Designing a helical minibinder against a Nocardia DUF397 protein

The site on this target, a DUF397 domain-containing protein from Nocardia, poses a problem of mixed chemistry. Nonpolar side chains lie among charged groups and exposed backbone, so a binder must cover the greasy patches while offering partners to the polar groups it shields from water.

Target sequence: MRNENVPRYRPDTGYTKSSFSEGGGNCVEVKFANECVLIRDSKYTGPADEQPTLPIPAASWPLFLDLILSGESGTLDSGVTIVVHPDRRATITAADVTLDYTPDEWDAFTKGVADGQFAHT

Starting binder sequence: SREERIRRIKRRIERLKELIIIDIEELRRGGKSSDSEKRNSEKNYIKLIRAYIRLLRAYRELLA

Predicted starting complex, target first:
Amino acid sequence: MRNENVPRYRPDTGYTKSSFSEGGGNCVEVKFANECVLIRDSKYTGPADEQPTLPIPAASWPLFLDLILSGESGTLDSGVTIVVHPDRRATITAADVTLDYTPDEWDAFTKGVADGQFAHT
Amino acid sequence: SREERIRRIKRRIERLKELIIIDIEELRRGGKSSDSEKRNSEKNYIKLIRAYIRLLRAYRELLA
């Protein structure tokens, strides 16, 4: 069976990932919407309509990126919190959503942020 | 503003430098156990260096 042309992950959802993430790997997924930026976890395997999706207000997005660039844990005025753990895992919390990322996932995302791949225009 | 753009690009340059140093240290320690993992780490390191160089050029253009 050579049918690998339509996997579960669908590009028509508008989510992108850092170019530093591996193609078969887990990653931070980001989608720019009208009033917010949506973040989710590629590791999720459950029903699509139940996938935890973390909204960051569009006005807060530059501050979110600045916090990531700092390399430190912190909480934005919007209530978005990033915790960078000593083992280099990272946790993002906002609204009722919590997303946990491995060191490799967070490293690739951080590199993409520093490279400017997620700038909102 | 121009000043805000300058400040942000400098912050990005500094962060890329930090990430490059971390990658150098990981490559030196030889913590990756497989040839595949080592090759992936080296490929990402090269991409990171290229990103750093592009950002330095953008910084010079912004200052001009």

All structures and outcomes here are computed predictions, and none comes from a binding measurement.

The 64-residue binder meets the target with two helices. Helix 1 runs past target D66, L69 and the helical stretch from D107 to D115, while helix 2 reaches target D115 and the loop bearing S19 and F20. Mutations always refer to the binder, and each design is built from, and compared with, the best design so far.

1. R12K/L19T changes two residues on helix 1. R12 rests against target L69 and A114 and hydrogen-bonds to the backbone of A114 and D115, while binder L19 lies against target T110 and K111. Predicted affinity decreases sharply, and the binder has no reliable placement. Lysine offers fewer hydrogen-bonding options than arginine, and threonine less nonpolar surface than leucine, so either loss could be responsible.

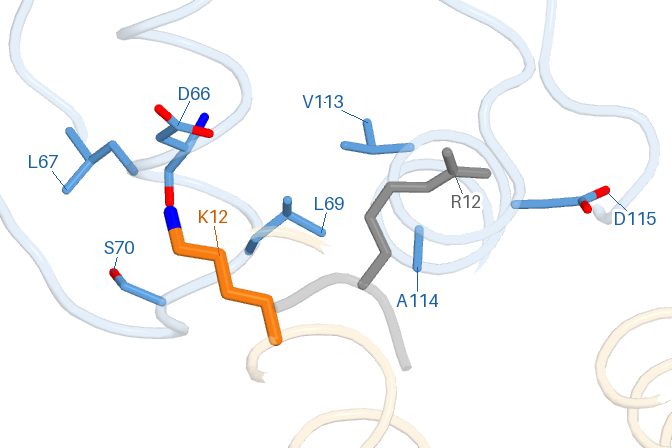
R12K is overlaid on the earlier pose, with the old side chain in gray, the new one in orange and target residues, including L69, A114 and D115, in blue. Each close-up shows one of several predicted models, with close polar atoms joined by dashes; the text follows the consensus of the predictions, so the two can differ.

2. R15Q/N44W alters both helices. R15 touches target L69 and N44 touches target F20, each also hydrogen-bonding to its partner's backbone. The design underperforms by a wide margin in silico, leaving no trustworthy contacts to inspect. Tryptophan may be too bulky to reproduce asparagine's backbone bond, although its effect cannot be separated from that of R15Q.

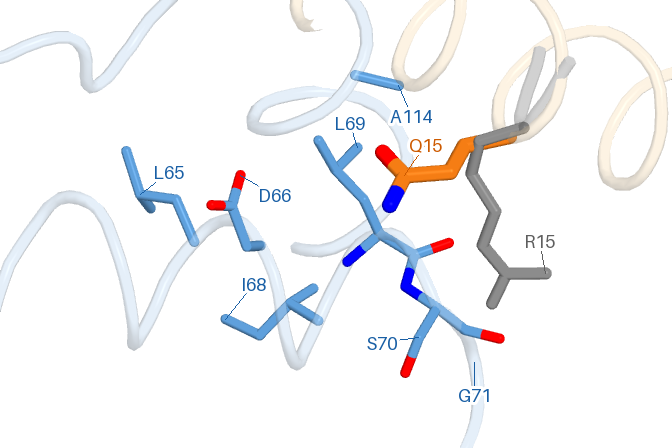
R15Q is superimposed on the earlier pose near target L69, S70 and A114.

3. K47M/L48Y replaces helix 2 neighbors that both contact target F20. K47 also hydrogen-bonds to the backbone of target S19, and L48 leans on target K111. There is a large decrease in predicted affinity, and the binding geometry becomes uncertain. Methionine cannot donate lysine's hydrogen bond, and tyrosine may crowd the space that leucine fills.

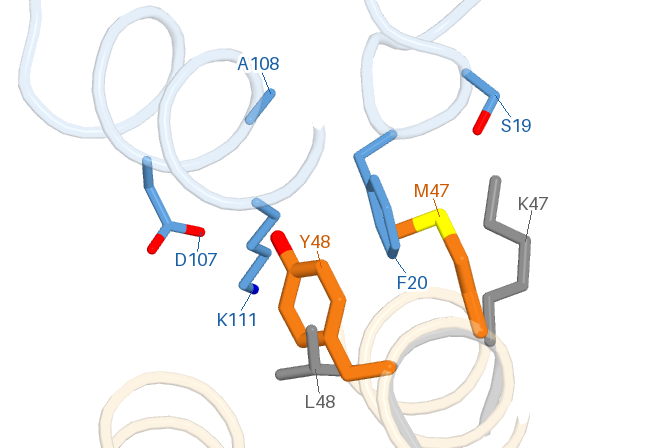
K47M/L48Y is overlaid on the earlier pose beside target S19, F20 and K111.

4. R15F/L19K/L55S changes the arginine at target L69, the leucine at target T110 and K111, and a helix 2 leucine that only grazes target A114. The design underperforms heavily in silico, with no dependable bound arrangement. One plausible cause is that K19 brings a positive charge close to target K111, though the other mutations may contribute.

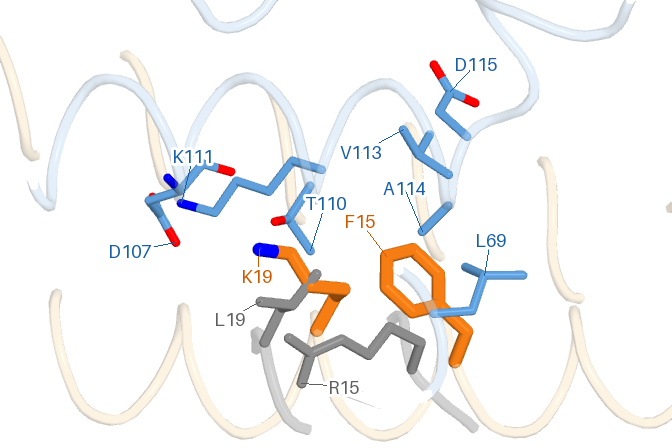
R15F/L19K is laid onto the earlier pose near target L69, T110 and K111.

5. S36R/K43R puts two arginines on helix 2, where S36 has no steady partner and K43 just brushes target E22. Predicted affinity increases, making this the best design so far, and both mutations carry forward. R36 lightly touches target G23, while R43 makes no lasting contact. These slight contacts do not explain the gain.

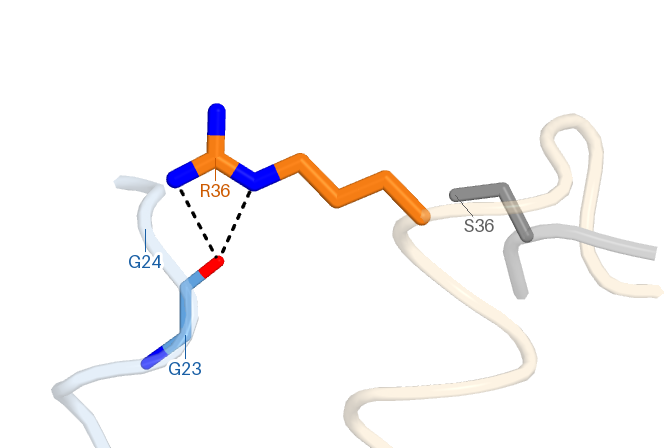
S36R is shown with target G23 and G24.

6. R12Y/N40L/K47E replaces three residues that hydrogen-bond to target backbone: R12 at A114 and D115, N40 of helix 2 at G23, and K47 at S19. K47 also forms a salt bridge with target E22. Predicted affinity decreases greatly. Y12, L40 and E47 lie against target L69, E22 and F20 respectively, but those polar bonds are gone, and binder R11 loses its packing on target L69. Simple contact seems a poor substitute for the lost bonds.

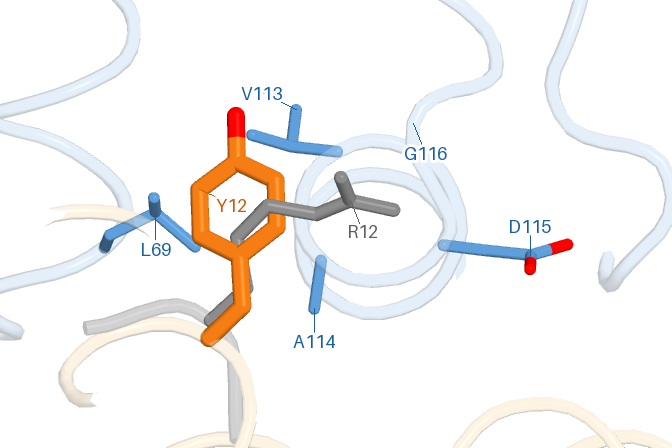
R12Y is shown with target L69, A114 and D115.

7. R8W/L19S/R36N changes helix 1's R8, which forms a salt bridge with target D66, along with L19 at target T110 and K111 and R36 at the edge of target G23. In silico the design underperforms severely and cannot be placed with confidence. Losing the charge pair or the nonpolar bulk at position 19 could each account for this.

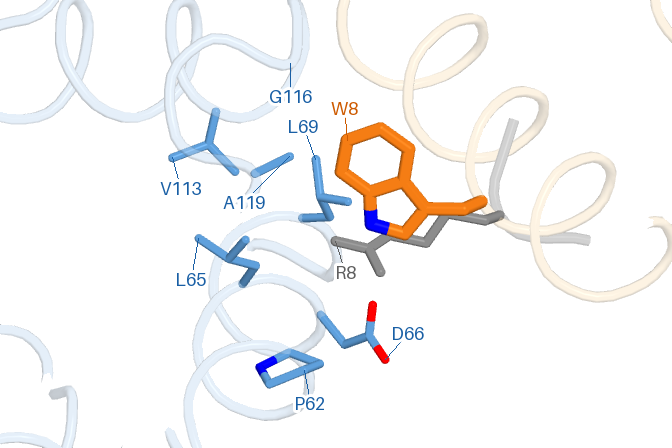
R8W is shown near target P62, L65 and D66.

8. K32F/L55K replaces a loop lysine paired with target D104 and the leucine that skims target A114. A steep decrease in predicted affinity follows, with no reliable model of the complex. The lost salt bridge may matter, or L55 may support the binder's own fold, since its target contact is so slight.

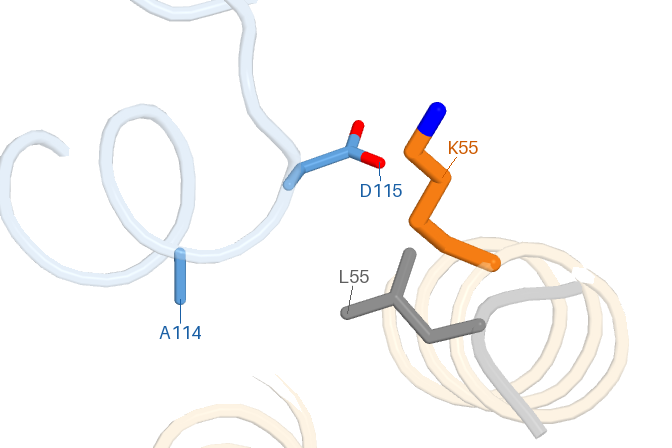
L55K is overlaid on the earlier pose near target A114 and D115.

9. E4I/K17E/L19F lies entirely on helix 1. Binder E4 and K17 have no steady target partners, whereas L19 covers target T110 and K111. The design outperforms in silico and becomes the best design so far, so all three mutations are kept. F19 retains leucine's partners, and I4 and E17 stay clear of the target. Binder R12 gains packing on target A114 as R15 loses it, and binder R54 gains a hydrogen bond to the backbone of target D115. The aromatic ring plausibly covers the nonpolar parts of threonine and lysine better, although this design does not isolate it.

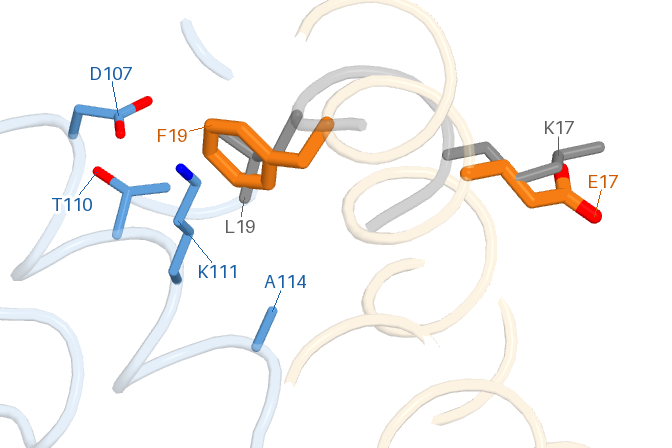
L19F/K17E is shown with target D107, T110, K111 and A114.

10. R11V/A51L shortens a helix 1 residue lying on target L69 and enlarges a helix 2 residue lying on target D115. Predicted affinity decreases markedly. V11 hardly reaches L69, while L51 still meets D115. Binder R12 loses its packing on target A114, and R54 its bond to the D115 backbone. Leucine may push the helices away from the target, though the shorter reach at position 11 could also be costly.

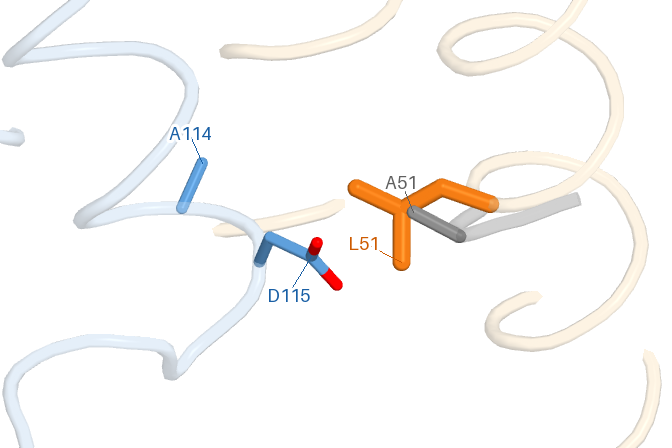
A51L is shown beside target A114 and D115.

11. N40F/R54K/R57K alters helix 2. N40 now only brushes target E22, R54 holds target D115 by a salt bridge and a backbone hydrogen bond, and R57 has no steady partner. Predicted affinity is essentially unchanged, and the mutations are not kept. F40 settles against target S21 and E22, K54 keeps only the salt bridge, and K57 remains unengaged. The gained and lost contacts may cancel, or both may matter little.

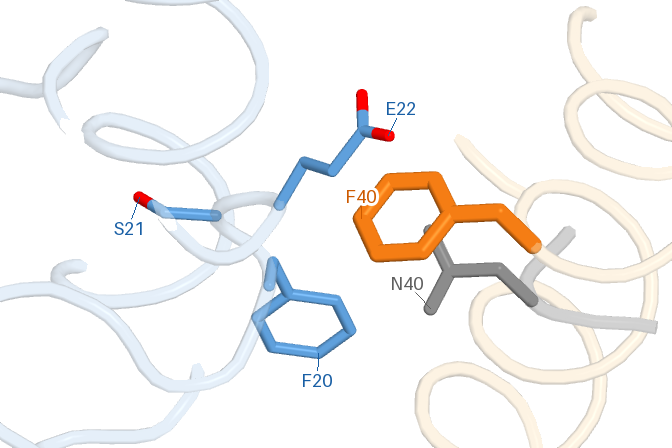
N40F is shown with target F20, S21 and E22.

12. E26I/K32S/N40F pairs the same mutation near target E22 with changes on helix 1 and in the loop, where E26 and K32 now lack steady target contacts. The design performs about the same in silico and is set aside. F40 again lies on target S21 and E22, while I26 and S32 find no partners. Extra packing here appears to add little. Tolerance of K32S also points toward L55K as the problem in design 8, although the background and substitution differ.

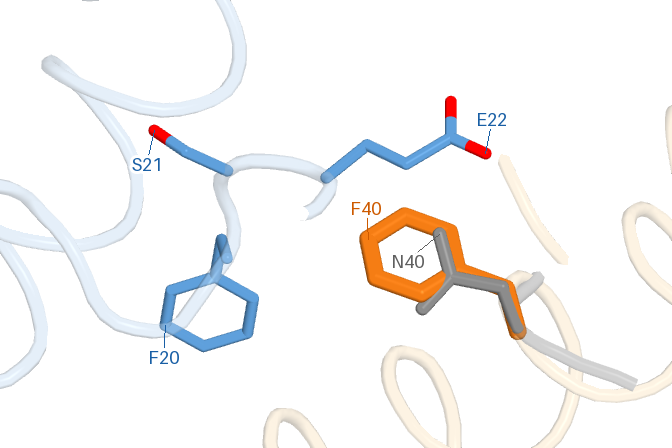
N40F appears beside the target loop residues F20, S21 and E22.

13. R12N/L16F shortens the arginine bonded to the backbone of target A114 and D115 and enlarges a helix 1 leucine resting on A114. The design underperforms by a large margin in silico. N12 only grazes target L69 and A114, F16 contacts target A114 and D115, and binder R54 loses its backbone bond. Lysine, tyrosine and asparagine at position 12 all accompany large losses, suggesting that arginine's reach and hydrogen-bond donors matter, though none is tested alone.

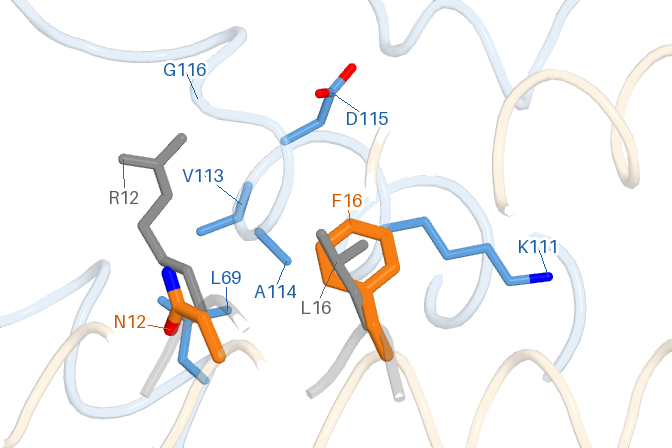
R12N/L16F is shown with target L69, A114 and D115.

14. R50I/L55I changes two helix 2 residues, R50 with no steady target contact and L55 at the fringe of target A114. Predicted affinity decreases drastically, and no convincing placement emerges. The target contacts do not explain this. Isoleucine branches close to the backbone, so it may weaken the helix or disturb packing within the binder.

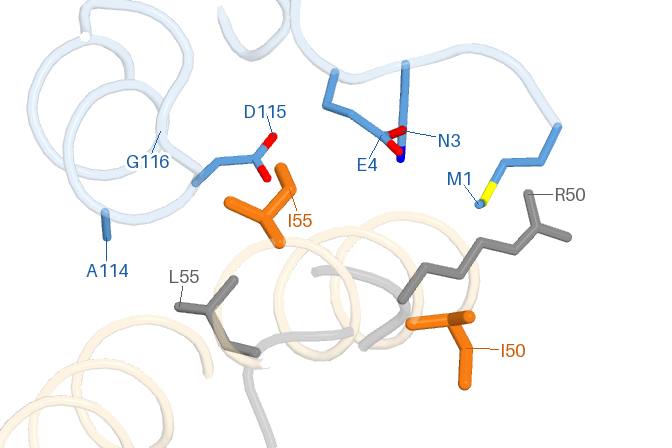
R50I/L55I is overlaid on the earlier pose with target N3, E4, A114 and D115.

15. I13L/R15A changes helix 1 at I13, which has no steady partner, and R15, which lies on target L69 and bonds to its backbone. Predicted affinity holds roughly level, and neither mutation is retained. L13 stays off the target, A15 only skims target L69 and A114, and binder R54 loses its backbone bond. R15 therefore seems dispensable here, which shifts suspicion in designs 2 and 4 toward the accompanying mutations.

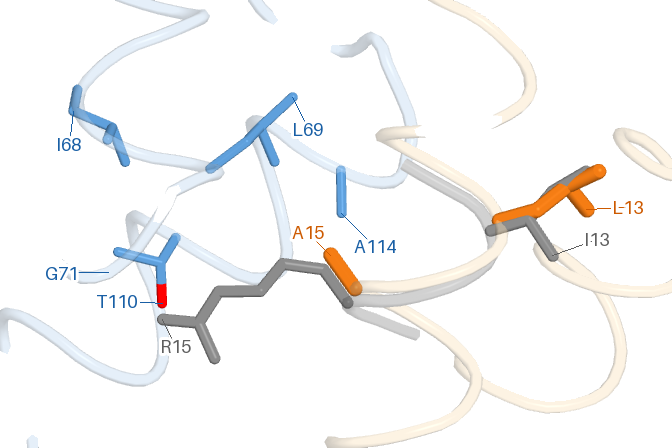
R15A/I13L is shown with target I68, L69 and A114.

16. E17K/I24G/R54K changes two helix 1 residues without steady target contacts, plus the arginine that holds target D115. The design is on a par in silico, so the best design so far stands. None of the new residues engages the target steadily, and even the salt bridge at position 54 is gone. This suggests that R54 is not essential and that K17E contributes little to the gain in design 9.

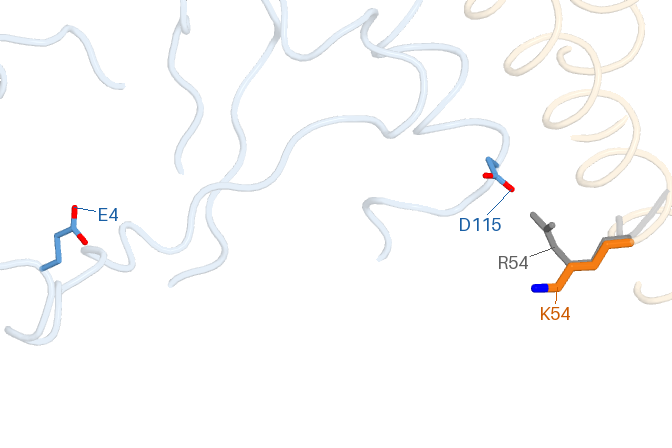
R54K is shown with target E4 and D115.

The best design overall is design 9, which carries E4I/K17E/L19F/S36R/K43R. It far outperforms the start in silico, and its interface is predicted with confidence.

Final binder sequence: SREIRIRRIKRRIERLEEFIIIDIEELRRGGKSSDREKRNSERNYIKLIRAYIRLLRAYRELLA

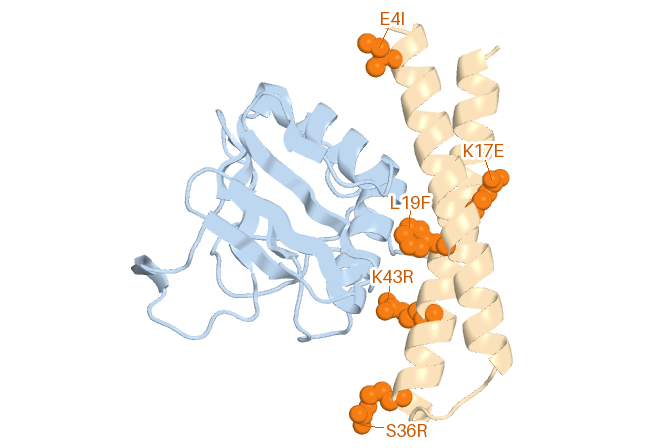
The whole final complex shows the target in pale blue and the binder in pale orange, with side chains that differ from the start as orange spheres.

The predictions favor a binder that combines nonpolar packing with hydrogen bonds to target backbone, although every role is inferred from grouped mutations. On helix 1, they favor arginine at 12 to reach the backbone of target A114 and D115, leucine at 16 against A114, and a large nonpolar residue at 19, preferably phenylalanine, over target T110 and K111. Around these, binder R8 and D23 pair with target D66 and K111, and the long R11 covers target L69. On helix 2, they favor N44 and K47 as donors to the backbone of target F20 and S19, L48 against target F20 and K111, a small residue at 51 beside target D115, and leucine at 55.

Binder positions 15, 40 and 54 tolerate at least some change. The predictions argue against replacing R12 or L55, putting a polar residue at 19, adding bulk at 16, 44, 48 or 51, and giving up the long, positively charged side chains at 8, 11 and 47.